# Reading a minibinder interface on a winged helix-turn-helix protein, residue by residue

## The starting design and how it sits

The target is the winged helix-turn-helix domain-containing protein from Aurantimonas coralicida, a member of a fold family best known for binding DNA. The binder is a 65-residue minibinder, a chain of short helices. Every structure and every effect below is computed, by comparing how a structure prediction model rates each interface; nothing here is measured.

Target sequence: MIGREDLWAEIILNLYVGRDSAISIARLIERIRAHGSSDYSRLGLSTVRAHIIGLQKAGFGILTSPRVGVWMAADDDERLDVIEELRGQVHALERRMAAINQGKCALRTCRAELPEKVLRRRGLYCSPGHRYQAAIGRGKS

Starting design: QFDWIEALVEFKRILQKDKDLSEIVAILDINGSLSRRFRRFRRYRSRFEKNPELAEVLEKLEERA

Here is the predicted structure of the unmutated complex.
């Protein structure tokens, strides 16, 4: 089993600093494998992507963009640009969820038509109370 | 906790900015374990220690190795 810290170090060692030097995750895997430990012969996209997210959550300044690839942040402007891109993705997911939900409250025990003001802000629940109830009713898992 | 991972990130940042150290970037591409790579890295220690910022980072990395 590959240790988390060892894989994190390999990811960092094989990335470059700056958006202009970004590489794809597939290329990153090729670079890690070329440095020769048989421990990485089965390294897959999903595993590396999960560890990149782990590095980001730990604050190590690893950045990704679907159009660009993966790189180490050169400065705060690059970090902020990625944050804005992520915010856009969140908004897109919220719009998709609202469309799937067909203008109804997303609480399973409610399903009432959402007020127009909630729809305009792309909300999913009739009220904060229903949002809270949905969270605690299913939040254990 | 992740002090050595942070040091590794800073090490990479400094090396990419300093073209005189570009030949040493090759230790990052050499096959083998992380410990083996850092041991090879020691051959260039005197060059790194001229840069005070990098010397500080190297101390943290050597604690790991």
């Amino acid at each position: 089993m590959i240790g988390r810290e060892d894989l994190w170090a390999e990811i960092i060692l094989n990335l470059y600093v700056g958006r202009d030097s970004a590489i794809s995750i597939a290329r990153l895997i090729e670079r890690i494998r070329a440095h020769g430990s048989s421990d990485y012969s089965r390294l897959g996209l999903s595993t590396v992507r999960a560890h990149i997210i782990g590095l980001q959550k730990a604050g190590f300044g690893i950045l990704t963009s679907p159009r660009v690839g993966v790189w180490m942040a050169a400065d705060d402007d690059e970090r902020l640009d990625v944050i804005e891109e992520l915010r856009g993705q969140v908004h897109a997911l919220e719009r998709r969820m609202a469309a799937i939900n067909q203008g109804k409250c997303a609480l399973r025990t409610c399903r009432a038509e959402l007020p127009e003001k909630v729809l305009r802000r792309r909300g999913l629940y009739c009220s904060p109370g229903h949002r809270y109830q949905a969270a605690i009713g299913r939040g254990k898992s | 906790q992740f002090d050595w991972i942070e040091a590794l990130v800073e090490f990479k940042r400094i090396l990419q900015k300093d073209k005189d150290l570009s030949e040493i970037v090759a230790i990052l591409d050499i096959n083998g374990s992380l410990s083996r790579r850092f041991r090879r890295f020691r051959r260039y220690r005197s060059r790194f220690e001229k840069n005070p910022e990098l010397a500080e980072v190297l101390e943290k990395l050597e604690e790991r190795a």

The model does not settle on a placement for this starting design, so at first there are no trustworthy contacts to reason from. What can be described is the chemistry of the side chains. Helix 1 carries a row of large nonpolar residues (Trp4, Ile5, Leu8, Val9) among charged ones. Each mutant below is compared with the working design, meaning the best version so far.

## Helix 1 and helix 2, before the pose settles

The first mutant is I5V/L28F/D29M. Ile5 sits in helix 1, Leu28 and Asp29 in helix 2, and none has a reliable contact to lose. The mutant is predicted to bind about as well as the starting design, which stays the working design. The new side chains have no dependable position either, so the contacts offer no explanation.

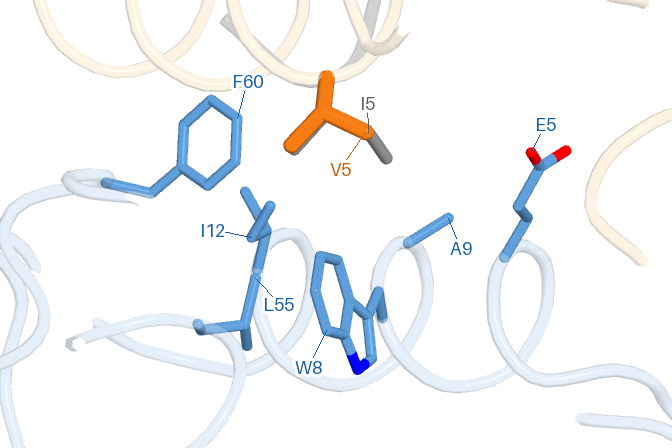
I5V in close-up, with the old side chain in gray, the new one in orange and the target's Glu5, Trp8, Ala9, Ile12, Leu55 and Phe60 in blue. The close-ups each come from a single predicted structure, whose polar contacts are dashed; only those that persist from model to model count as bonds in the text.

Next comes I5A/V9A/D29N, which trims two nonpolar residues of helix 1 and removes a negative charge from helix 2. Again, the old residues have no settled partners. This mutant is a poorer predicted binder and is set aside. It has no reliable pose, but losing nonpolar bulk at two positions at once may contribute.

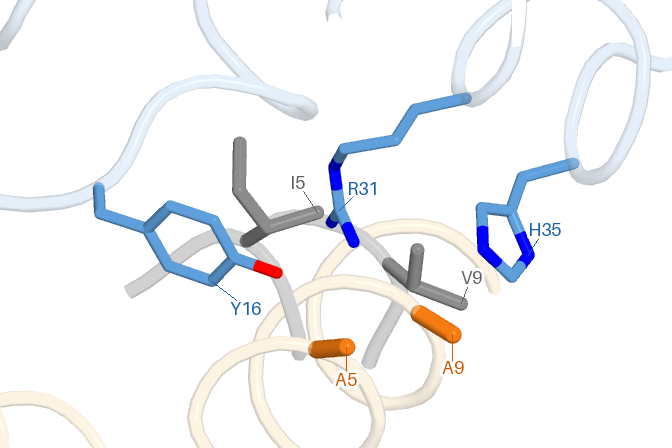
I5A and V9A, with the old binder laid onto the new pose, near the target's Tyr16, Arg31 and His35.

Q16H/V25N/R37K changes the end of helix 1, helix 2 and helix 3, still without defined contacts beforehand. The mutant is predicted to strengthen binding and becomes the working design. The model now settles on a pose. In it, the binder's His16 rests against the target's Val17, Lys37 lightly touches Glu10, Leu13 and His35, and Asn25 has no steady partner. Lys37 keeps the positive charge of arginine, which suits a neighbor like Glu10, but the three substitutions cannot be separated.

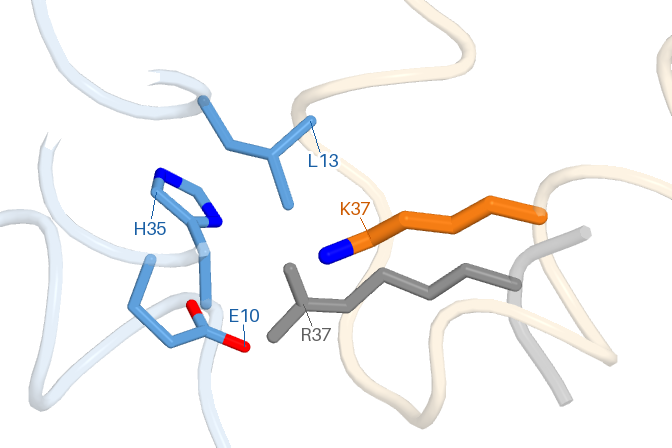
R37K, with the target's Glu10, Leu13 and His35.

## Ile5 and the loop after helix 2

With a pose in hand, I5A/S33T can be read more closely. The binder's Ile5 lies against the target's Ala9 and Phe60, while Ser33, in a loop, has no steady contact. The mutant is predicted to weaken binding by a large margin, and the working design stands. The placement is lost altogether. Alanine offers much less nonpolar surface to Phe60, a plausible contributor, though S33T changes alongside it.

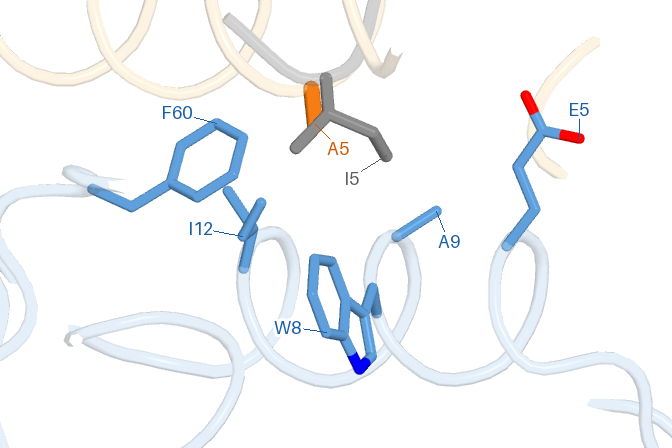
I5A, with the target's Glu5, Trp8, Ala9, Ile12 and Phe60.

D29N/I30G works on the end of helix 2 and the loop that follows. The binder's Asp29 forms a salt bridge with the target's Arg31 and a backbone hydrogen bond to His35; Ile30 only grazes His35. Despite giving up that salt bridge, the mutant is a better predicted binder, and both substitutions are kept. Asn29 now lies against the target's Tyr16, its backbone hydrogen-bonds to Arg31, and Gly30 grazes Arg31. Elsewhere, the binder's Ile5 moves from Ala9 to Glu5, and Val9 loses Phe60. The new Tyr16 contact may help offset the lost charge pair, but the contacts alone don't settle it.

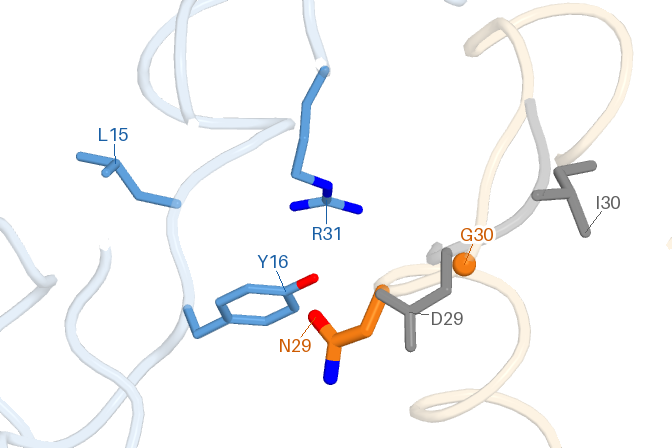
D29N and I30G, with the old binder laid onto the new pose, near the target's Leu15, Tyr16 and Arg31.

W4V/N29L/L34W alters three places at once. The binder's Trp4 covers the target's Ala9, Asn29 makes the contacts just described, and Leu34, in helix 3, brushes Leu13. The result is predicted to bind less well and is not carried forward. Val4 has no steady contact, Leu29 keeps Tyr16 but loses the backbone hydrogen bond to Arg31, and Trp34 reaches Ala9 and Leu13. The binder's Leu8 meanwhile loses Ile12 and Leu13, even as Phe2 gains Arg4, Ile5 gains Ala9 and Val9 gains Phe60. Valine's smaller surface probably covers Ala9 less well than tryptophan's.

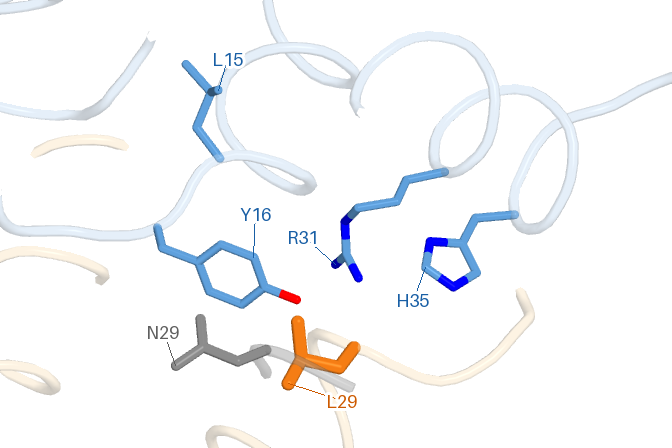
N29L, with the target's Leu15, Tyr16, Arg31 and His35.

## Leu8 and the C-terminal arginine

L8K/R64K touches the middle of helix 1 and the C-terminal loop. The binder's Leu8 sits among the target's Ala9, Ile12 and Leu13, and Arg64 forms a salt bridge with Glu5. This mutant is far poorer as a predicted binder, so the working design is unchanged. No dependable pose remains. R64K preserves the positive charge, so the likelier problem is a charged lysine placed among three nonpolar residues.

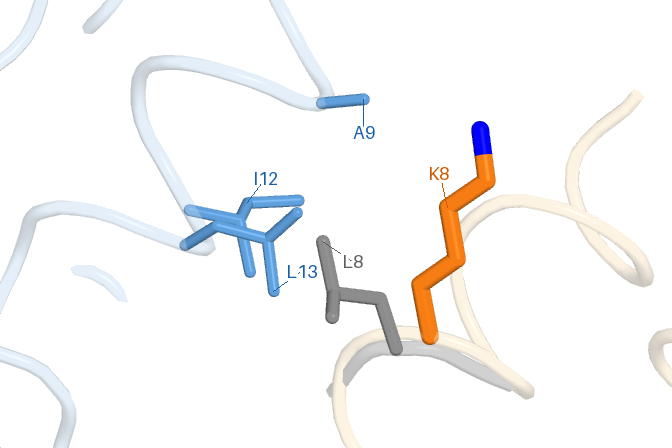
L8K, with the target's Ala9, Ile12 and Leu13.

S33Y/R64G returns to both loops. Ser33 has no steady contact, and Arg64 still pairs with the target's Glu5. Predicted binding drops sharply, and the mutant is dropped. The pose is lost here too. Glycine has no side chain to form a salt bridge, while Tyr33 is far bulkier than serine; either could matter.

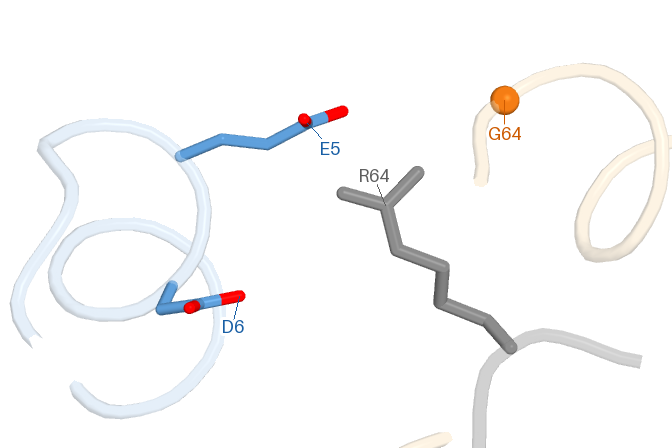
R64G, with the variant laid onto the earlier design's pose, near the target's Glu5 and Asp6.

E6D/L8I is a gentler pair. The binder's Glu6 lies against the target's Phe60, and Leu8 fills the same nonpolar spot as before. Even so, the mutant is predicted to weaken binding, and neither substitution is kept. Asp6 still meets Phe60, and Ile8 still meets Ala9, Ile12 and Leu13. With the partners identical, the contacts don't explain the loss; a slightly different fit is only a guess.

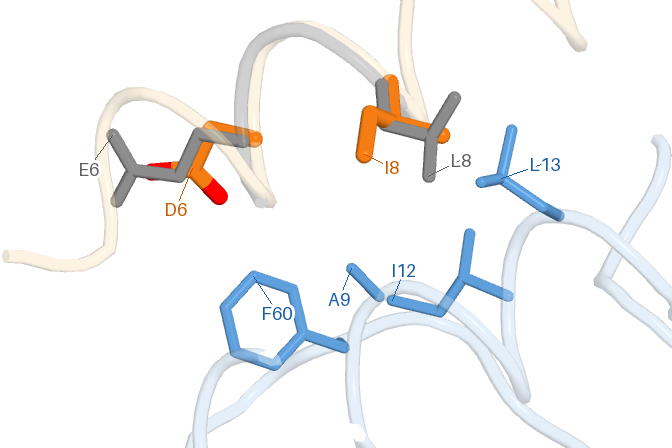
L8I and E6D, with the target's Ala9, Ile12, Leu13 and Phe60.

## The N-terminal end and Lys12

F2I/K12E/L34F changes the N-terminal loop, helix 1 and helix 3. The binder's Phe2 rests on the target's Trp8 and Phe60. Lys12 lies along Ile12 and Met72, and its side chain hydrogen-bonds to the backbone of Leu13 and Leu15. Leu34 brushes Leu13. The mutant is predicted to bind far more weakly and is discarded. No trustworthy contacts survive. Reversing the charge at position 12 is a likely contributor, since glutamate cannot simply stand in for lysine's hydrogen bonds, but three changes arrive together.

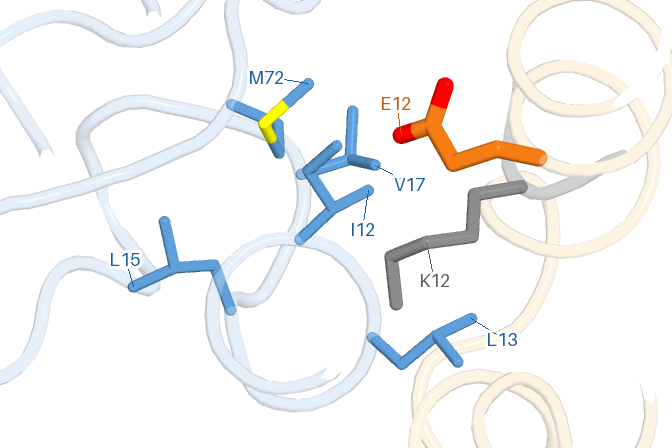
K12E, with the target's Ile12, Leu13, Leu15, Val17 and Met72.

In Q1R/L34M/R64Y, the binder's Gln1 has no steady contact, Leu34 brushes the target's Leu13, and Arg64 pairs with Glu5. This one is a poorer predicted binder, leaving the working design in place. Met34 rests more firmly on Leu13, but Arg1 finds no steady partner and neither does Tyr64. Tyrosine carries no positive charge to pair with Glu5, which may outweigh the gain at position 34.

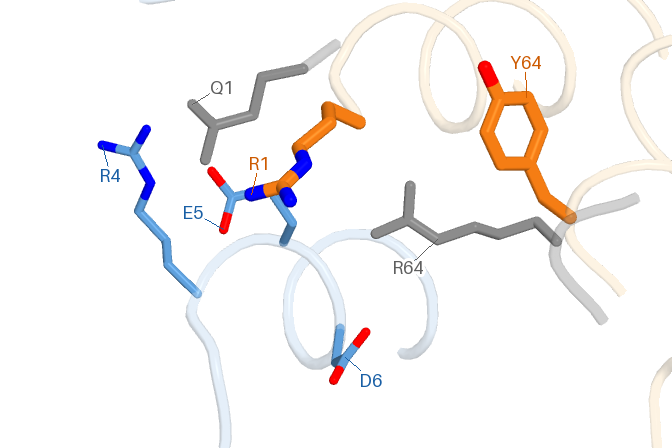
R64Y and Q1R, with the target's Arg4, Glu5 and Asp6.

F2Y/N29S tests both ends of the interface. The binder's Phe2 sits on the target's Trp8 and Phe60, while Asn29 meets Tyr16 and makes its backbone hydrogen bond to Arg31. The mutant is predicted to weaken binding and goes no further. Tyr2 actually gains contacts: a hydrogen bond to Arg4, and packing against Glu5 as well as Trp8 and Phe60. Ser29 hydrogen-bonds to Arg31, and its backbone to His35, but Tyr16 is left uncovered. Ile5 also trades Glu5 for Ala9, and Val9 gains Phe60. Serine's smaller size may explain the loss of Tyr16; more contacts in total do not ensure a better prediction.

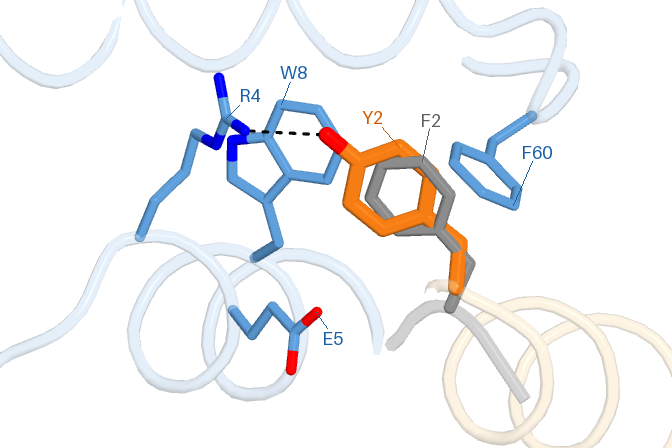
F2Y, with the target's Arg4, Glu5, Trp8 and Phe60.

## His16 and the Gly30 loop

H16I/G30Y replaces the binder's His16, which lies against the target's Val17, and Gly30, which grazes Arg31. Predicted binding falls a long way, and the working design is retained. The model finds no reliable placement. Isoleucine should be chemically compatible with a valine neighbor, so polarity gives no ready answer there; the large side chain replacing glycine may be harder to fit.

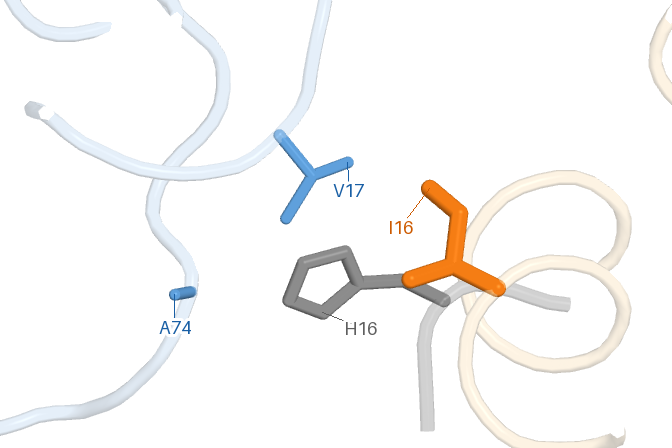
H16I, with the target's Val17 and Ala74.

I24A/S33T/E63A concerns helix 2, the loop and helix 4, three positions with no steady target contact. The mutant is predicted to strengthen binding, and all three substitutions enter the working design. Thr33 now grazes the target's His35, and the binder's Lys12 gains contact with Leu13, while Ala24 and Ala63 stay clear of the target. These changes are too small to explain the improvement with confidence.

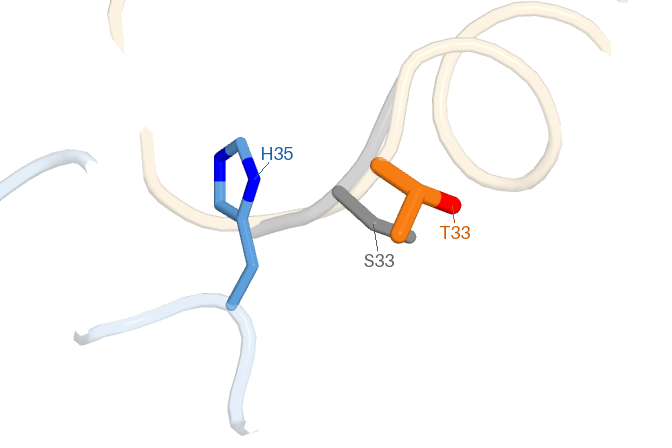
S33T, with the target's His35.

## Trp4, Val9 and the face of helix 1

W4L/K17R/F48L comes next. The binder's Trp4 hydrogen-bonds to the target's Glu5 and lies against both Glu5 and Ala9; Lys17 and Phe48 have no steady contact. The mutant is a far poorer predicted binder and is rejected. The pose shifts. Leu4 keeps only Glu5, Arg17 touches nothing steadily and Leu48 reaches Leu13. Ile5 gains Ala9, Val9 gains Phe60, and Lys12's side chain hydrogen-bonds to the backbone of Ile12, but Leu8 loses Ile12, Lys12 loses Leu13 and Asn29 loses Tyr16. Leucine's side chain cannot form the hydrogen bond that tryptophan's can, which probably contributes.

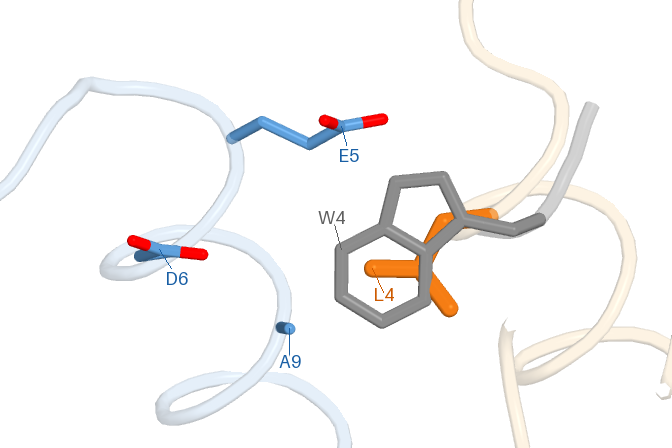
W4L, with the target's Glu5, Asp6 and Ala9.

V9A/R13V/K17R stays on helix 1. The binder's Val9 lies against the target's Ile12 and Met72, whereas Arg13 and Lys17 have no steady partner. This is a better predicted binder, and it becomes the working design. Ala9 keeps Ile12 but gives up Met72, Val13 lightly touches Val17, Met72, Ala73 and Ala74, and Arg17 remains without a steady contact. A nonpolar valine suits that nonpolar patch better than a charged arginine, a reasonable but unisolated explanation.

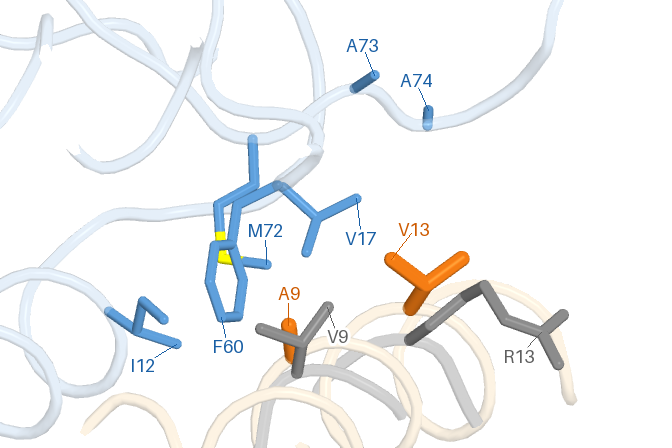
V9A and R13V, with the target's Ile12, Val17, Phe60, Met72, Ala73 and Ala74.

## The supporting helices, then Ile5 and Leu8 again

L28I/N31D/K60I lies mostly away from the target. The binder's Leu28 brushes Leu13; Asn31 and Lys60 touch nothing steadily. Yet the mutant is predicted to bind far less well, and none of it is kept. All three new residues lack steady contacts, and the pose shifts. Arg47 forms a salt bridge with Asp6, Pro52 meets His35, and Lys12's side chain hydrogen-bonds to the backbone of Ile12. In exchange, Lys12 loses Leu13, and Asn29 loses both Tyr16 and its backbone hydrogen bond to Arg31. Why the pose moves is not evident from the contacts.

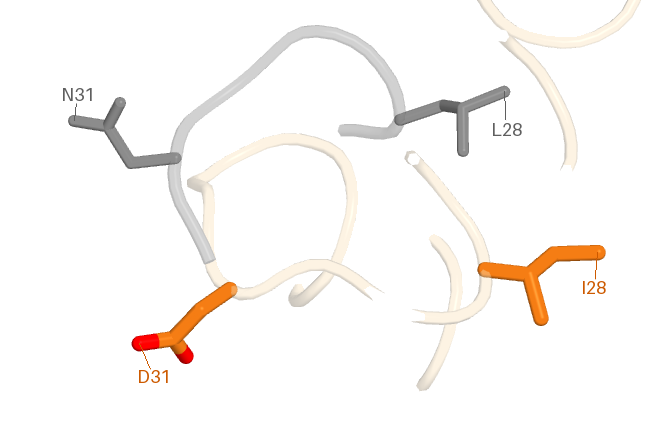
L28I and N31D, with the old binder laid onto the new pose and no target residue close enough to be drawn.

D3T/I5A pairs the binder's Asp3, which has no steady contact, with Ile5, which lies against the target's Glu5 and Phe60. The mutant is predicted to weaken binding, so Asp3 and Ile5 remain. Thr3 now meets Glu5. Ala5 keeps Phe60, and its backbone hydrogen-bonds to Glu5, as does that of Trp4. Ala9 gains Phe60, but Phe2 loses Arg4 and Trp8. Alanine's smaller nonpolar surface is again a plausible part of the cost.

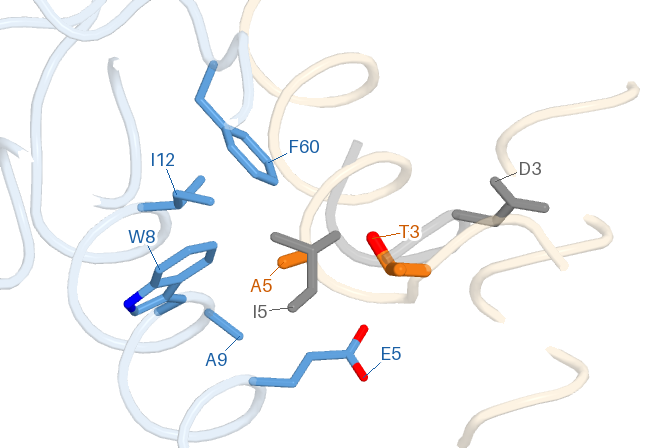
I5A and D3T, with the target's Glu5, Trp8, Ala9, Ile12 and Phe60.

L8W/G30E/L34F changes the binder's Leu8, against the target's Ala9 and Ile12, Gly30, grazing Arg31, and Leu34, against Leu13. It is predicted to be a much weaker binder, and the working design holds. Trp8 reaches Leu13 but loses Ala9 and Ile12; Glu30's backbone hydrogen-bonds to Arg31, and Phe34 only grazes Leu13. Asn31 hydrogen-bonds to Arg31, Lys37 comes near that same positive charge, and Lys12 trades Leu13 for a side-chain hydrogen bond to the backbone of Ile12. Tryptophan is probably too large to replace leucine neatly here.

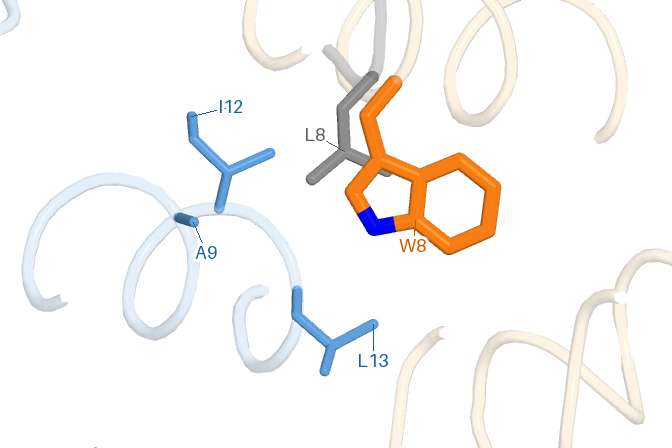
L8W, with the target's Ala9, Ile12 and Leu13.

## The best design and what this target wants

The best design overall is the V9A/R13V/K17R mutant, with the earlier retained substitutions beneath it. It is a far better predicted binder than the starting design, and its modelled pose is confident.

Final design: QFDWIEALAEFKVILHRDKDLSEANAILNGNGTLSRKFRRFRRYRSRFEKNPELAEVLEKLEARA

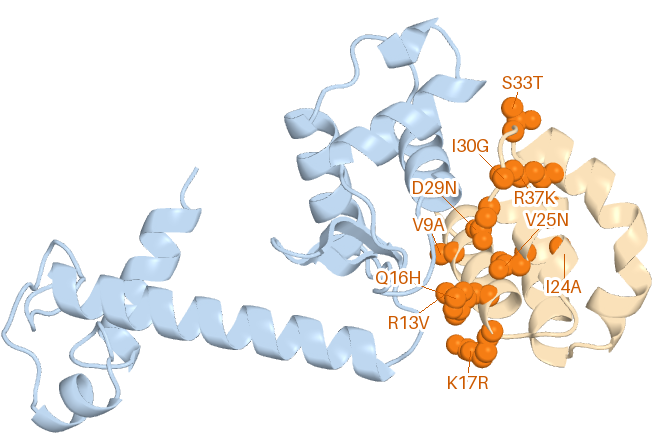
The whole final complex, with the target in pale blue, the binder in pale orange and the side chains that differ from the start as orange spheres.

The predictions favor a binder whose helix 1 lays a nonpolar face on the target. Position 2 wants an aromatic residue, with phenylalanine the safest choice near Arg4, Glu5 and Trp8. Position 4 favors tryptophan over Ala9, and position 5 favors isoleucine, against Glu5 and Phe60. Position 8 wants leucine specifically: lysine, isoleucine and tryptophan all appear in poorer mutants. Alanine is accepted at position 9 in the final context, beside a valine at 13.

Polar groups matter at the edges. Lys12 combines contact with Ile12, Leu13 and Met72 with side-chain hydrogen bonds to the backbone of Leu13 and Leu15. His16 covers Val17. Asn29 lies on Tyr16 and gives a backbone hydrogen bond to Arg31, and both leucine and serine in its place accompany weaker predictions. Leucine remains the choice at position 34, against Leu13.

The predictions advise against charge among the nonpolar residues around position 8, charge reversal at 12, and a large or charged side chain at 30. Arg64 is worth keeping, since every replacement tried accompanies a poorer prediction, although its salt bridge with Glu5 is not among the main contacts of the final pose. Nearly all these lessons come from substitutions made together, so they are best treated as leads to test one at a time.